Student: The target is a DUF6314 domain-containing protein from the Alteromonas/Salinimonas group, and its site spans strands and loops. The binder is an antibody Fv.

Target sequence: MPGLKDFAGAWRLNRTIVQRNGETFVFEGAANFTWHEQRLKYKEVGLVMAPNGKKLPAERTYFWQAGSGGQIDVLFDDNRYFHSFSSLVPHAEHLCGKDDYKVDYVFRRWPIWESEWQVTGPRKDYAMRSRYEPD

Starting binder: VH: EVQLVQSGAEVKKPGESLRISCKGSGYTNRYYFDTWVRQMPGKGLEWMGRIFPGDSDTNYSPSFQGHVTISADKSISTAYLQWSSLKASDTAMYYCARIDTKKNRGMYYWGQGTLVTVSS VL: DIQMTQSPSSLSASVGDRVTITCRASQSIDYDLNWYQQKPGKAPKLLIYAADDLESGVPSRFSGSGSGTDFTLTISSLQPEDFATYYCQQDPDARSRTFGQGTKVEIK

The predicted pose of the binder on its target:
Amino acid sequence: MPGLKDFAGAWRLNRTIVQRNGETFVFEGAANFTWHEQRLKYKEVGLVMAPNGKKLPAERTYFWQAGSGGQIDVLFDDNRYFHSFSSLVPHAEHLCGKDDYKVDYVFRRWPIWESEWQVTGPRKDYAMRSRYEPD
Amino acid sequence: EVQLVQSGAEVKKPGESLRISCKGSGYTNRYYFDTWVRQMPGKGLEWMGRIFPGDSDTNYSPSFQGHVTISADKSISTAYLQWSSLKASDTAMYYCARIDTKKNRGMYYWGQGTLVTVSS
Amino acid sequence: DIQMTQSPSSLSASVGDRVTITCRASQSIDYDLNWYQQKPGKAPKLLIYAADDLESGVPSRFSGSGSGTDFTLTISSLQPEDFATYYCQQDPDARSRTFGQGTKVEIK
Repeated sequence: MPGLKDFAGAWRLNRTIVQRNGETFVFEGAANFTWHEQRLKYKEVGLVMAPNGKKLPAERTYFWQAGSGGQIDVLFDDNRYFHSFSSLVPHAEHLCGKDDYKVDYVFRRWPIWESEWQVTGPRKDYAMRSRYEPD
Repeated sequence: EVQLVQSGAEVKKPGESLRISCKGSGYTNRYYFDTWVRQMPGKGLEWMGRIFPGDSDTNYSPSFQGHVTISADKSISTAYLQWSSLKASDTAMYYCARIDTKKNRGMYYWGQGTLVTVSS
Repeated sequence: DIQMTQSPSSLSASVGDRVTITCRASQSIDYDLNWYQQKPGKAPKLLIYAADDLESGVPSRFSGSGSGTDFTLTISSLQPEDFATYYCQQDPDARSRTFGQGTKVEIK
């Protein structure tokens, strides 16, 4: 079962994003966890392919750090709290303004792992599945 | 219960330095920002800046950049607002407020205010 | 920077009146708007967050509405304790943290 340190390094990242209307976006890229003092900076960079075949660059940054009770705390890049999880409780929910973010992590095939997101709000309604493989 | 207690009122002369404080108690979450808000006599509220005590990351309103210093000591749940050289125009009420980023409630916790008077 | 413009700057009203205060952002801020009440000599108090979510313990006569650039605070039946100054603010978790200029609600 992975702990914070086990995520460090480079990962190949493949993602499918399905909107409420059925439109499907595909992302291919890389995720890197690099040490910044006592926490990991998560950076993903890649290309999103829209349903019309157009490719758009995309990137996202988070911080992952040790929380209480052996859990991992995830922060946005401006240090706002996002969510916490552990191998024993690999799911979380966060309300950000009007948007509800639910995540399930899947570690049973470590070092291949997945995250499954459900995001709903006034202008958001999508499901997202990400697969991470060691690079 | 969460409380923010600010240091007492100050009477200073132009050119003097000053540091005022805001101490939190009853707070169990480390994912918070401490913010400072100025209110000049008879005027509205002005956001001055914030600090994340976890890594001391600090952001200032452009109007206050370079004029004040915001700092924190997370070990005692205390934020500070500091001037190296006060001006008469710094006469105001100064509030601290704490943002709990888990609750997503904006500036929910407020200190009682610290009146700073700067006069010759 | 996003500018927050409140109107009116002041108003006079009687107990029982319906009071409406508006706040306009210079750019869209989605639902990222808070409303605060401040009485003389006291710290501000959060009333409404995320444009229309009422904070715990705030009377139901207070309501918020709007999204994007135009927001409204409504007091359905003004009470004696509601005479105060009201401020809007873009959510301080967002990029801009500017307060509106304030709206003073006075007894008629």

What does the site offer?

Tutor: Numbering sequentially along each chain, the target's strands present Q65, D73 and L75, while its loops present D77 through Y81 and the basic K98 and R123. Every structure and binding outcome here is predicted from a model of the interface, not measured.

Student: Heavy-chain G54 has no steady target contact. What does G54E do?

Tutor: Predicted affinity falls. The glutamate only grazes target Q65, probably too little to repay bringing a charge to the interface.

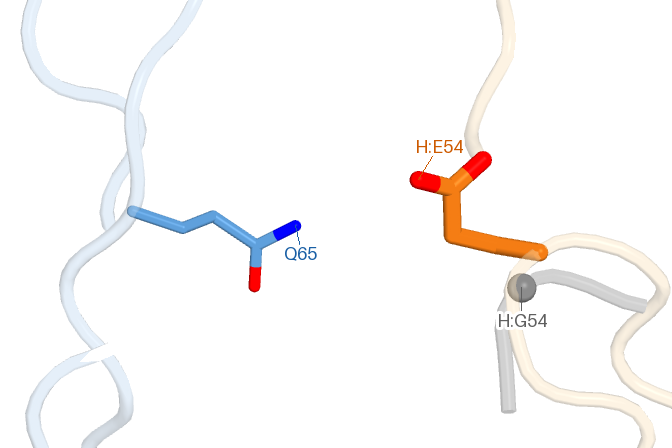
Heavy-chain G54E near target Q65, with the old residue gray, the new one orange and target residues blue. In every panel, a dashed line is a polar contact in that particular model; the text goes by what most predictions agree on, which may be fewer bonds.

Student: What about heavy-chain F33I/light-chain D93V? F33 rests against target N79 and R80, and D93 against R80.

Tutor: The pair lowers predicted affinity. Valine still meets R80, but isoleucine loses the ring's contacts. Its shorter reach may be responsible, though neither substitution is isolated.

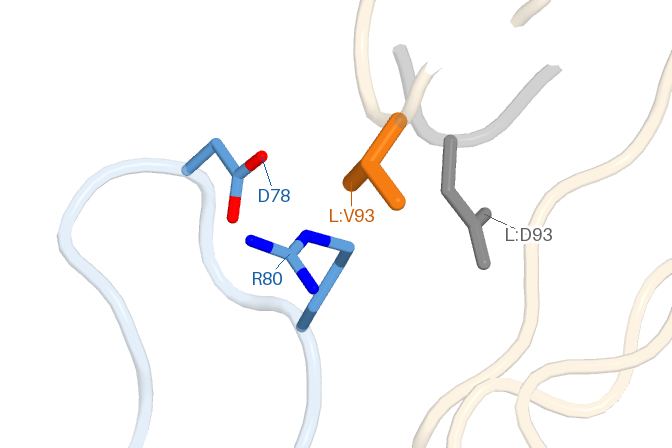
Light-chain D93V with target D78 and R80.

Student: And heavy-chain R50F/D57N? R50 just brushes target D78, and D57 brushes N79.

Tutor: Predicted affinity falls sharply. Phenylalanine finds no steady partner, and asparagine stays marginal at N79. Such faint contacts hardly explain so large a loss.

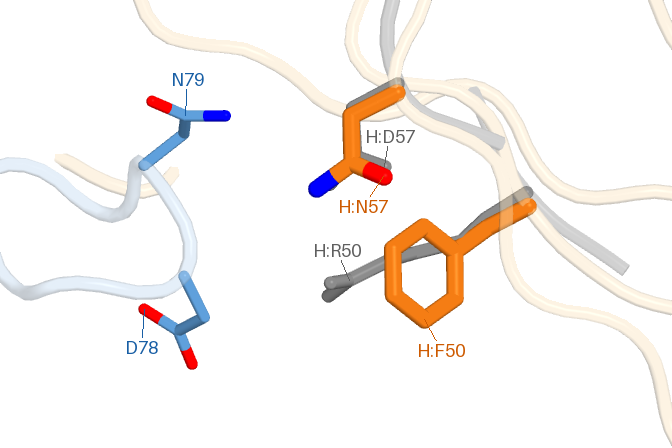
Heavy-chain R50F/D57N with target D78 and N79.

Student: Light-chain D30 forms a salt bridge with target R123. How does D30R fare?

Tutor: Here predicted affinity falls. The bridge disappears and arginine sits near target K124, so repulsion probably replaces attraction.

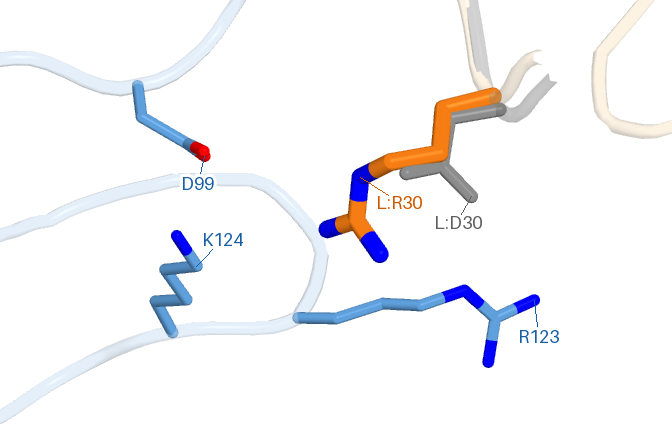
Light-chain D30R with target D99, R123 and K124.

Student: Consider heavy-chain K102V/light-chain Y31Q. The lysine lies against target Y81, and the tyrosine against K98 and P122.

Tutor: There is a large fall in predicted affinity. This variant cannot be placed reliably on the target, so its contacts are unknown. Both smaller side chains may give up useful packing.

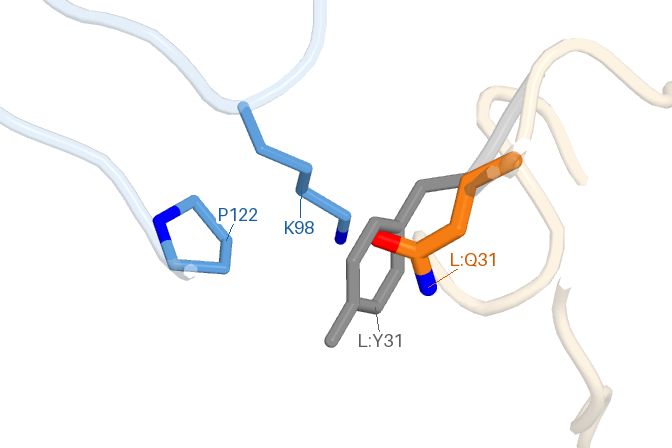
Light-chain Y31Q with target K98 and P122.

Student: What of heavy-chain Y31F/K102Y? This Y31 hydrogen-bonds to target Q65 and D73 and nestles against D73, L75 and Y81; K102 also touches Y81.

Tutor: Predicted affinity falls steeply, again without a trustworthy placement. Phenylalanine lacks the hydroxyl for those hydrogen bonds, but a bulky ring at 102 could also interfere.

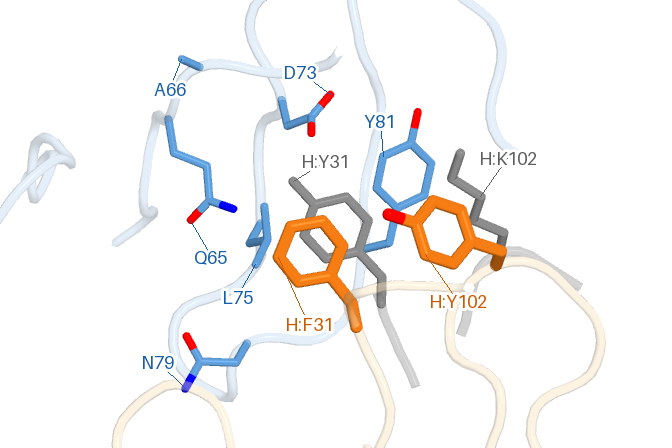
Heavy-chain Y31F/K102Y with target Q65, D73, L75 and Y81.

Student: Light-chain R97, in CDR-L3, makes no lasting target contact. What happens with R97W?

Tutor: Predicted affinity rises, and this variant replaces the starting binder as the parent sequence. Tryptophan makes no lasting contact either, but light-chain A94 now meets target D78 and R80, and light-chain R95 hydrogen-bonds to the backbone of target D77. The substitution may act indirectly, by reshaping its loop.

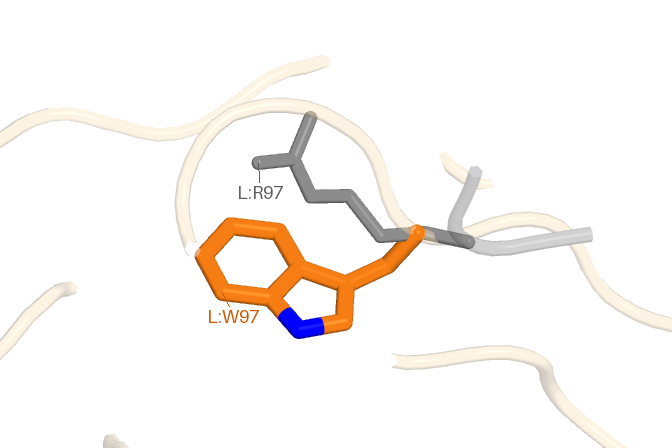
Light-chain R97W, with no target residue close enough to draw.

Student: From that parent, what does heavy-chain N104L/light-chain D30M do? N104 hydrogen-bonds to the backbone of target L95 and touches C96, while D30 pairs with target R123.

Tutor: It brings a steep fall in predicted affinity, with no dependable bound arrangement. Neither nonpolar side chain can make the old polar interaction, and either loss could matter.

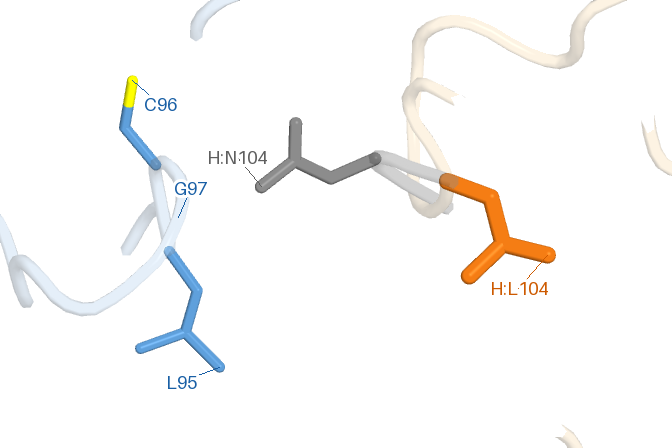
Heavy-chain N104L with target L95, C96 and G97.

Student: And heavy-chain N104R/light-chain P92L? N104 has those contacts with target L95 and C96, whereas P92 has no steady partner.

Tutor: Predicted affinity rises, and both substitutions join the parent sequence. The backbones of light-chain D91 and L92 now hydrogen-bond to target R80. Heavy-chain F52 reaches target L75, and heavy-chain D57 takes over from D55 in bonding to target N79. Removing proline may free the loop to engage R80, outweighing the new arginine's closeness to that same positive charge, but the credit cannot be divided.

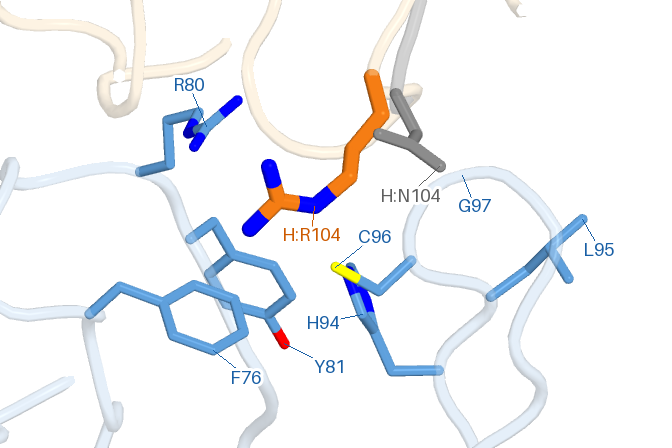
Heavy-chain N104R with target R80, L95, C96 and G97.

Student: How about heavy-chain Y31F/light-chain R95Y? Y31 still bonds to target Q65 and D73; R95 lies along target D77 and D78, forming a salt bridge with D77.

Tutor: Predicted affinity falls far below the parent's. Phenylalanine keeps the packing but loses both hydrogen bonds. The new tyrosine trades the salt bridge for bonds to the backbones of D77 and D78, and light-chain D91 releases target R80. Lost polar contacts on either chain could be to blame.

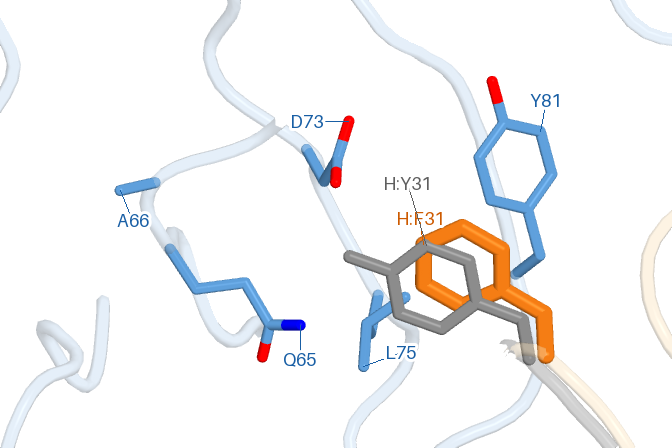
Heavy-chain Y31F with target Q65, D73, L75 and Y81.

Student: Take heavy-chain Y31M/light-chain L92D. That tyrosine has the same partners, and the L92 backbone bonds to target R80.

Tutor: The fall in predicted affinity is large. Aspartate preserves the backbone bond, while methionine touches target L75 and Y81 but abandons Q65 and D73. Heavy-chain R30 also loses its bond to target A66, and heavy-chain T101 rearranges its contacts, suggesting a wider disturbance.

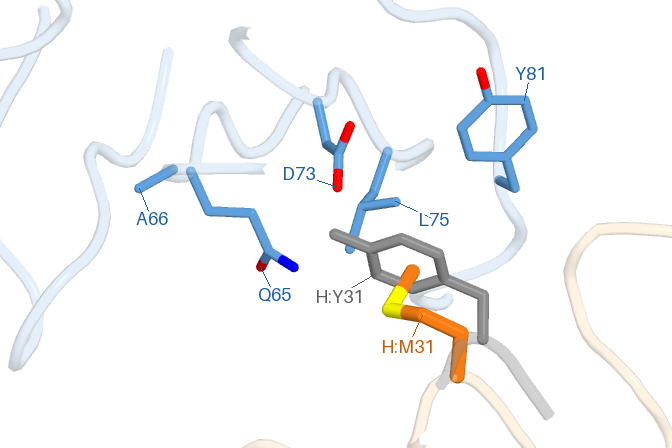
Heavy-chain Y31M with target Q65, D73, L75 and Y81.

Student: What comes of heavy-chain F33W/D57M? F33 sits against target N79 and R80, and D57 hydrogen-bonds to N79.

Tutor: Predicted affinity falls markedly. Tryptophan contacts target D78 and R80, while methionine merely skims N79. Heavy-chain F52 loses target L75, and light-chain D91 its bond to R80. A looser hold around N79 is a plausible cause.

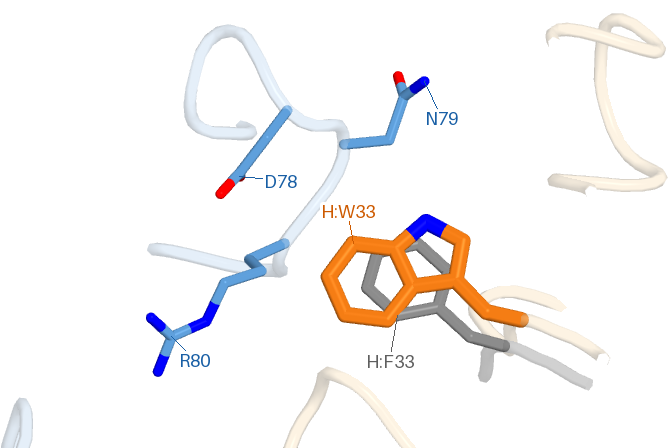
Heavy-chain F33W with target D78, N79 and R80.

Student: And heavy-chain G54E/D55N? G54 has no regular partner, and D55 forms a salt bridge with target R39.

Tutor: With this pair predicted affinity rises, so both enter the parent sequence. Glutamate hydrogen-bonds to target Q65, asparagine only grazes R39 and N79, and heavy-chain R104 gains contact with target G97. G54E alone lowers predicted affinity in the starting binder, so perhaps it needs the neighboring negative charge removed, although the intervening substitutions could also matter.

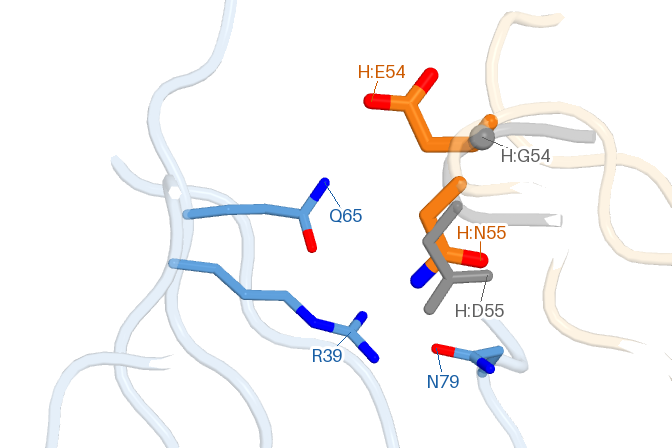
Heavy-chain G54E/D55N with target R39, Q65 and N79.

Student: How does light-chain L92M/R95Y compare? The L92 backbone bonds to target R80, and R95 touches target D78 and pairs with D77.

Tutor: Predicted affinity falls. Methionine has no steady contact, and tyrosine touches D78 and bonds to the D77 backbone without replacing the salt bridge. Heavy-chain R104 also leaves target C96 and G97, while heavy-chain R105 approaches the like-charged R80. Any of these shifts might contribute.

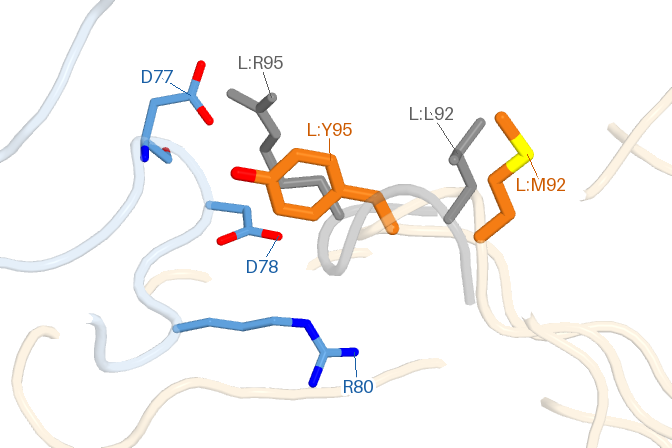
Light-chain L92M/R95Y with target D77, D78 and R80.

Student: What about heavy-chain Y31S/R104K? Y31 engages target Q65, D73, L75 and Y81; R104 rests against target C96 and G97, near R80.

Tutor: This variant's predicted affinity falls. Serine scarcely reaches Y81, lysine holds no contact, and light-chain A50 loses its backbone bond to target K98. Both replacements may be too small to fill the old positions.

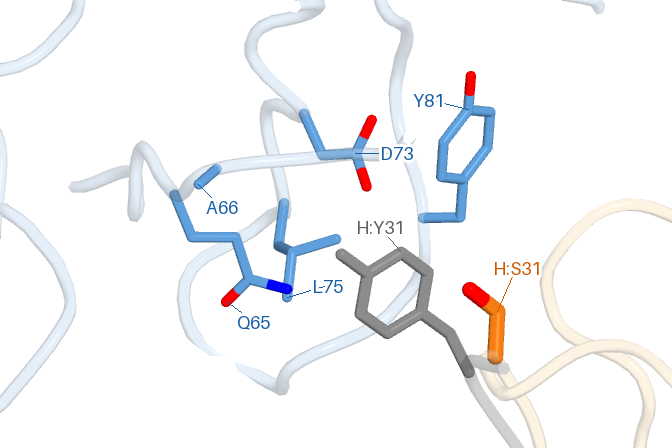
Heavy-chain Y31S with target Q65, D73, L75 and Y81.

Student: Which design is best overall?

Tutor: The one carrying heavy-chain G54E/D55N/N104R and light-chain P92L/R97W. Its predicted affinity is far above the starting binder's, and its interface is modeled with confidence.

Final sequence: VH: EVQLVQSGAEVKKPGESLRISCKGSGYTNRYYFDTWVRQMPGKGLEWMGRIFPENSDTNYSPSFQGHVTISADKSISTAYLQWSSLKASDTAMYYCARIDTKKRRGMYYWGQGTLVTVSS VL: DIQMTQSPSSLSASVGDRVTITCRASQSIDYDLNWYQQKPGKAPKLLIYAADDLESGVPSRFSGSGSGTDFTLTISSLQPEDFATYYCQQDLDARSWTFGQGTKVEIK

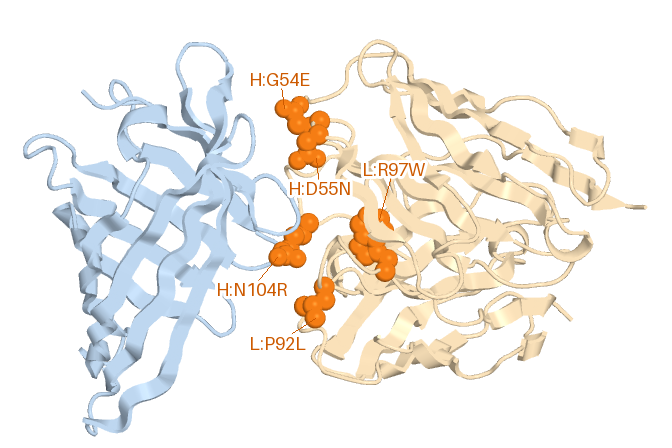
The final complex, with the target pale blue, the binder pale orange and substituted side chains as orange spheres.

Student: So what does this target want from a binder?

Tutor: On the heavy chain, the predictions favor tyrosine at 31, offering a ring to target L75 and Y81 and a hydroxyl to Q65 and D73, with neighboring R30 pairing with D73. Phenylalanines at 33 and 52 and aspartate at 57 surround target N79. Glutamate at 54, alongside a neutral 55, reaches Q65, and long side chains at 102 and 104 meet target Y81 and C96.

On the light chain, they favor acidic residues at 30, 52 and 53 facing target R123 and K98, and tyrosine at 31 against K98 and P122. CDR-L3 does best with L92 and W97, its backbone bonding to target R80 and its R95 pairing with target D77.

They disfavor a positive charge at light-chain 30, replacing either Y31, resizing heavy-chain F33, and trading polar partners for nonpolar ones. Most of these lessons come from paired substitutions, so individual preferences remain inferences.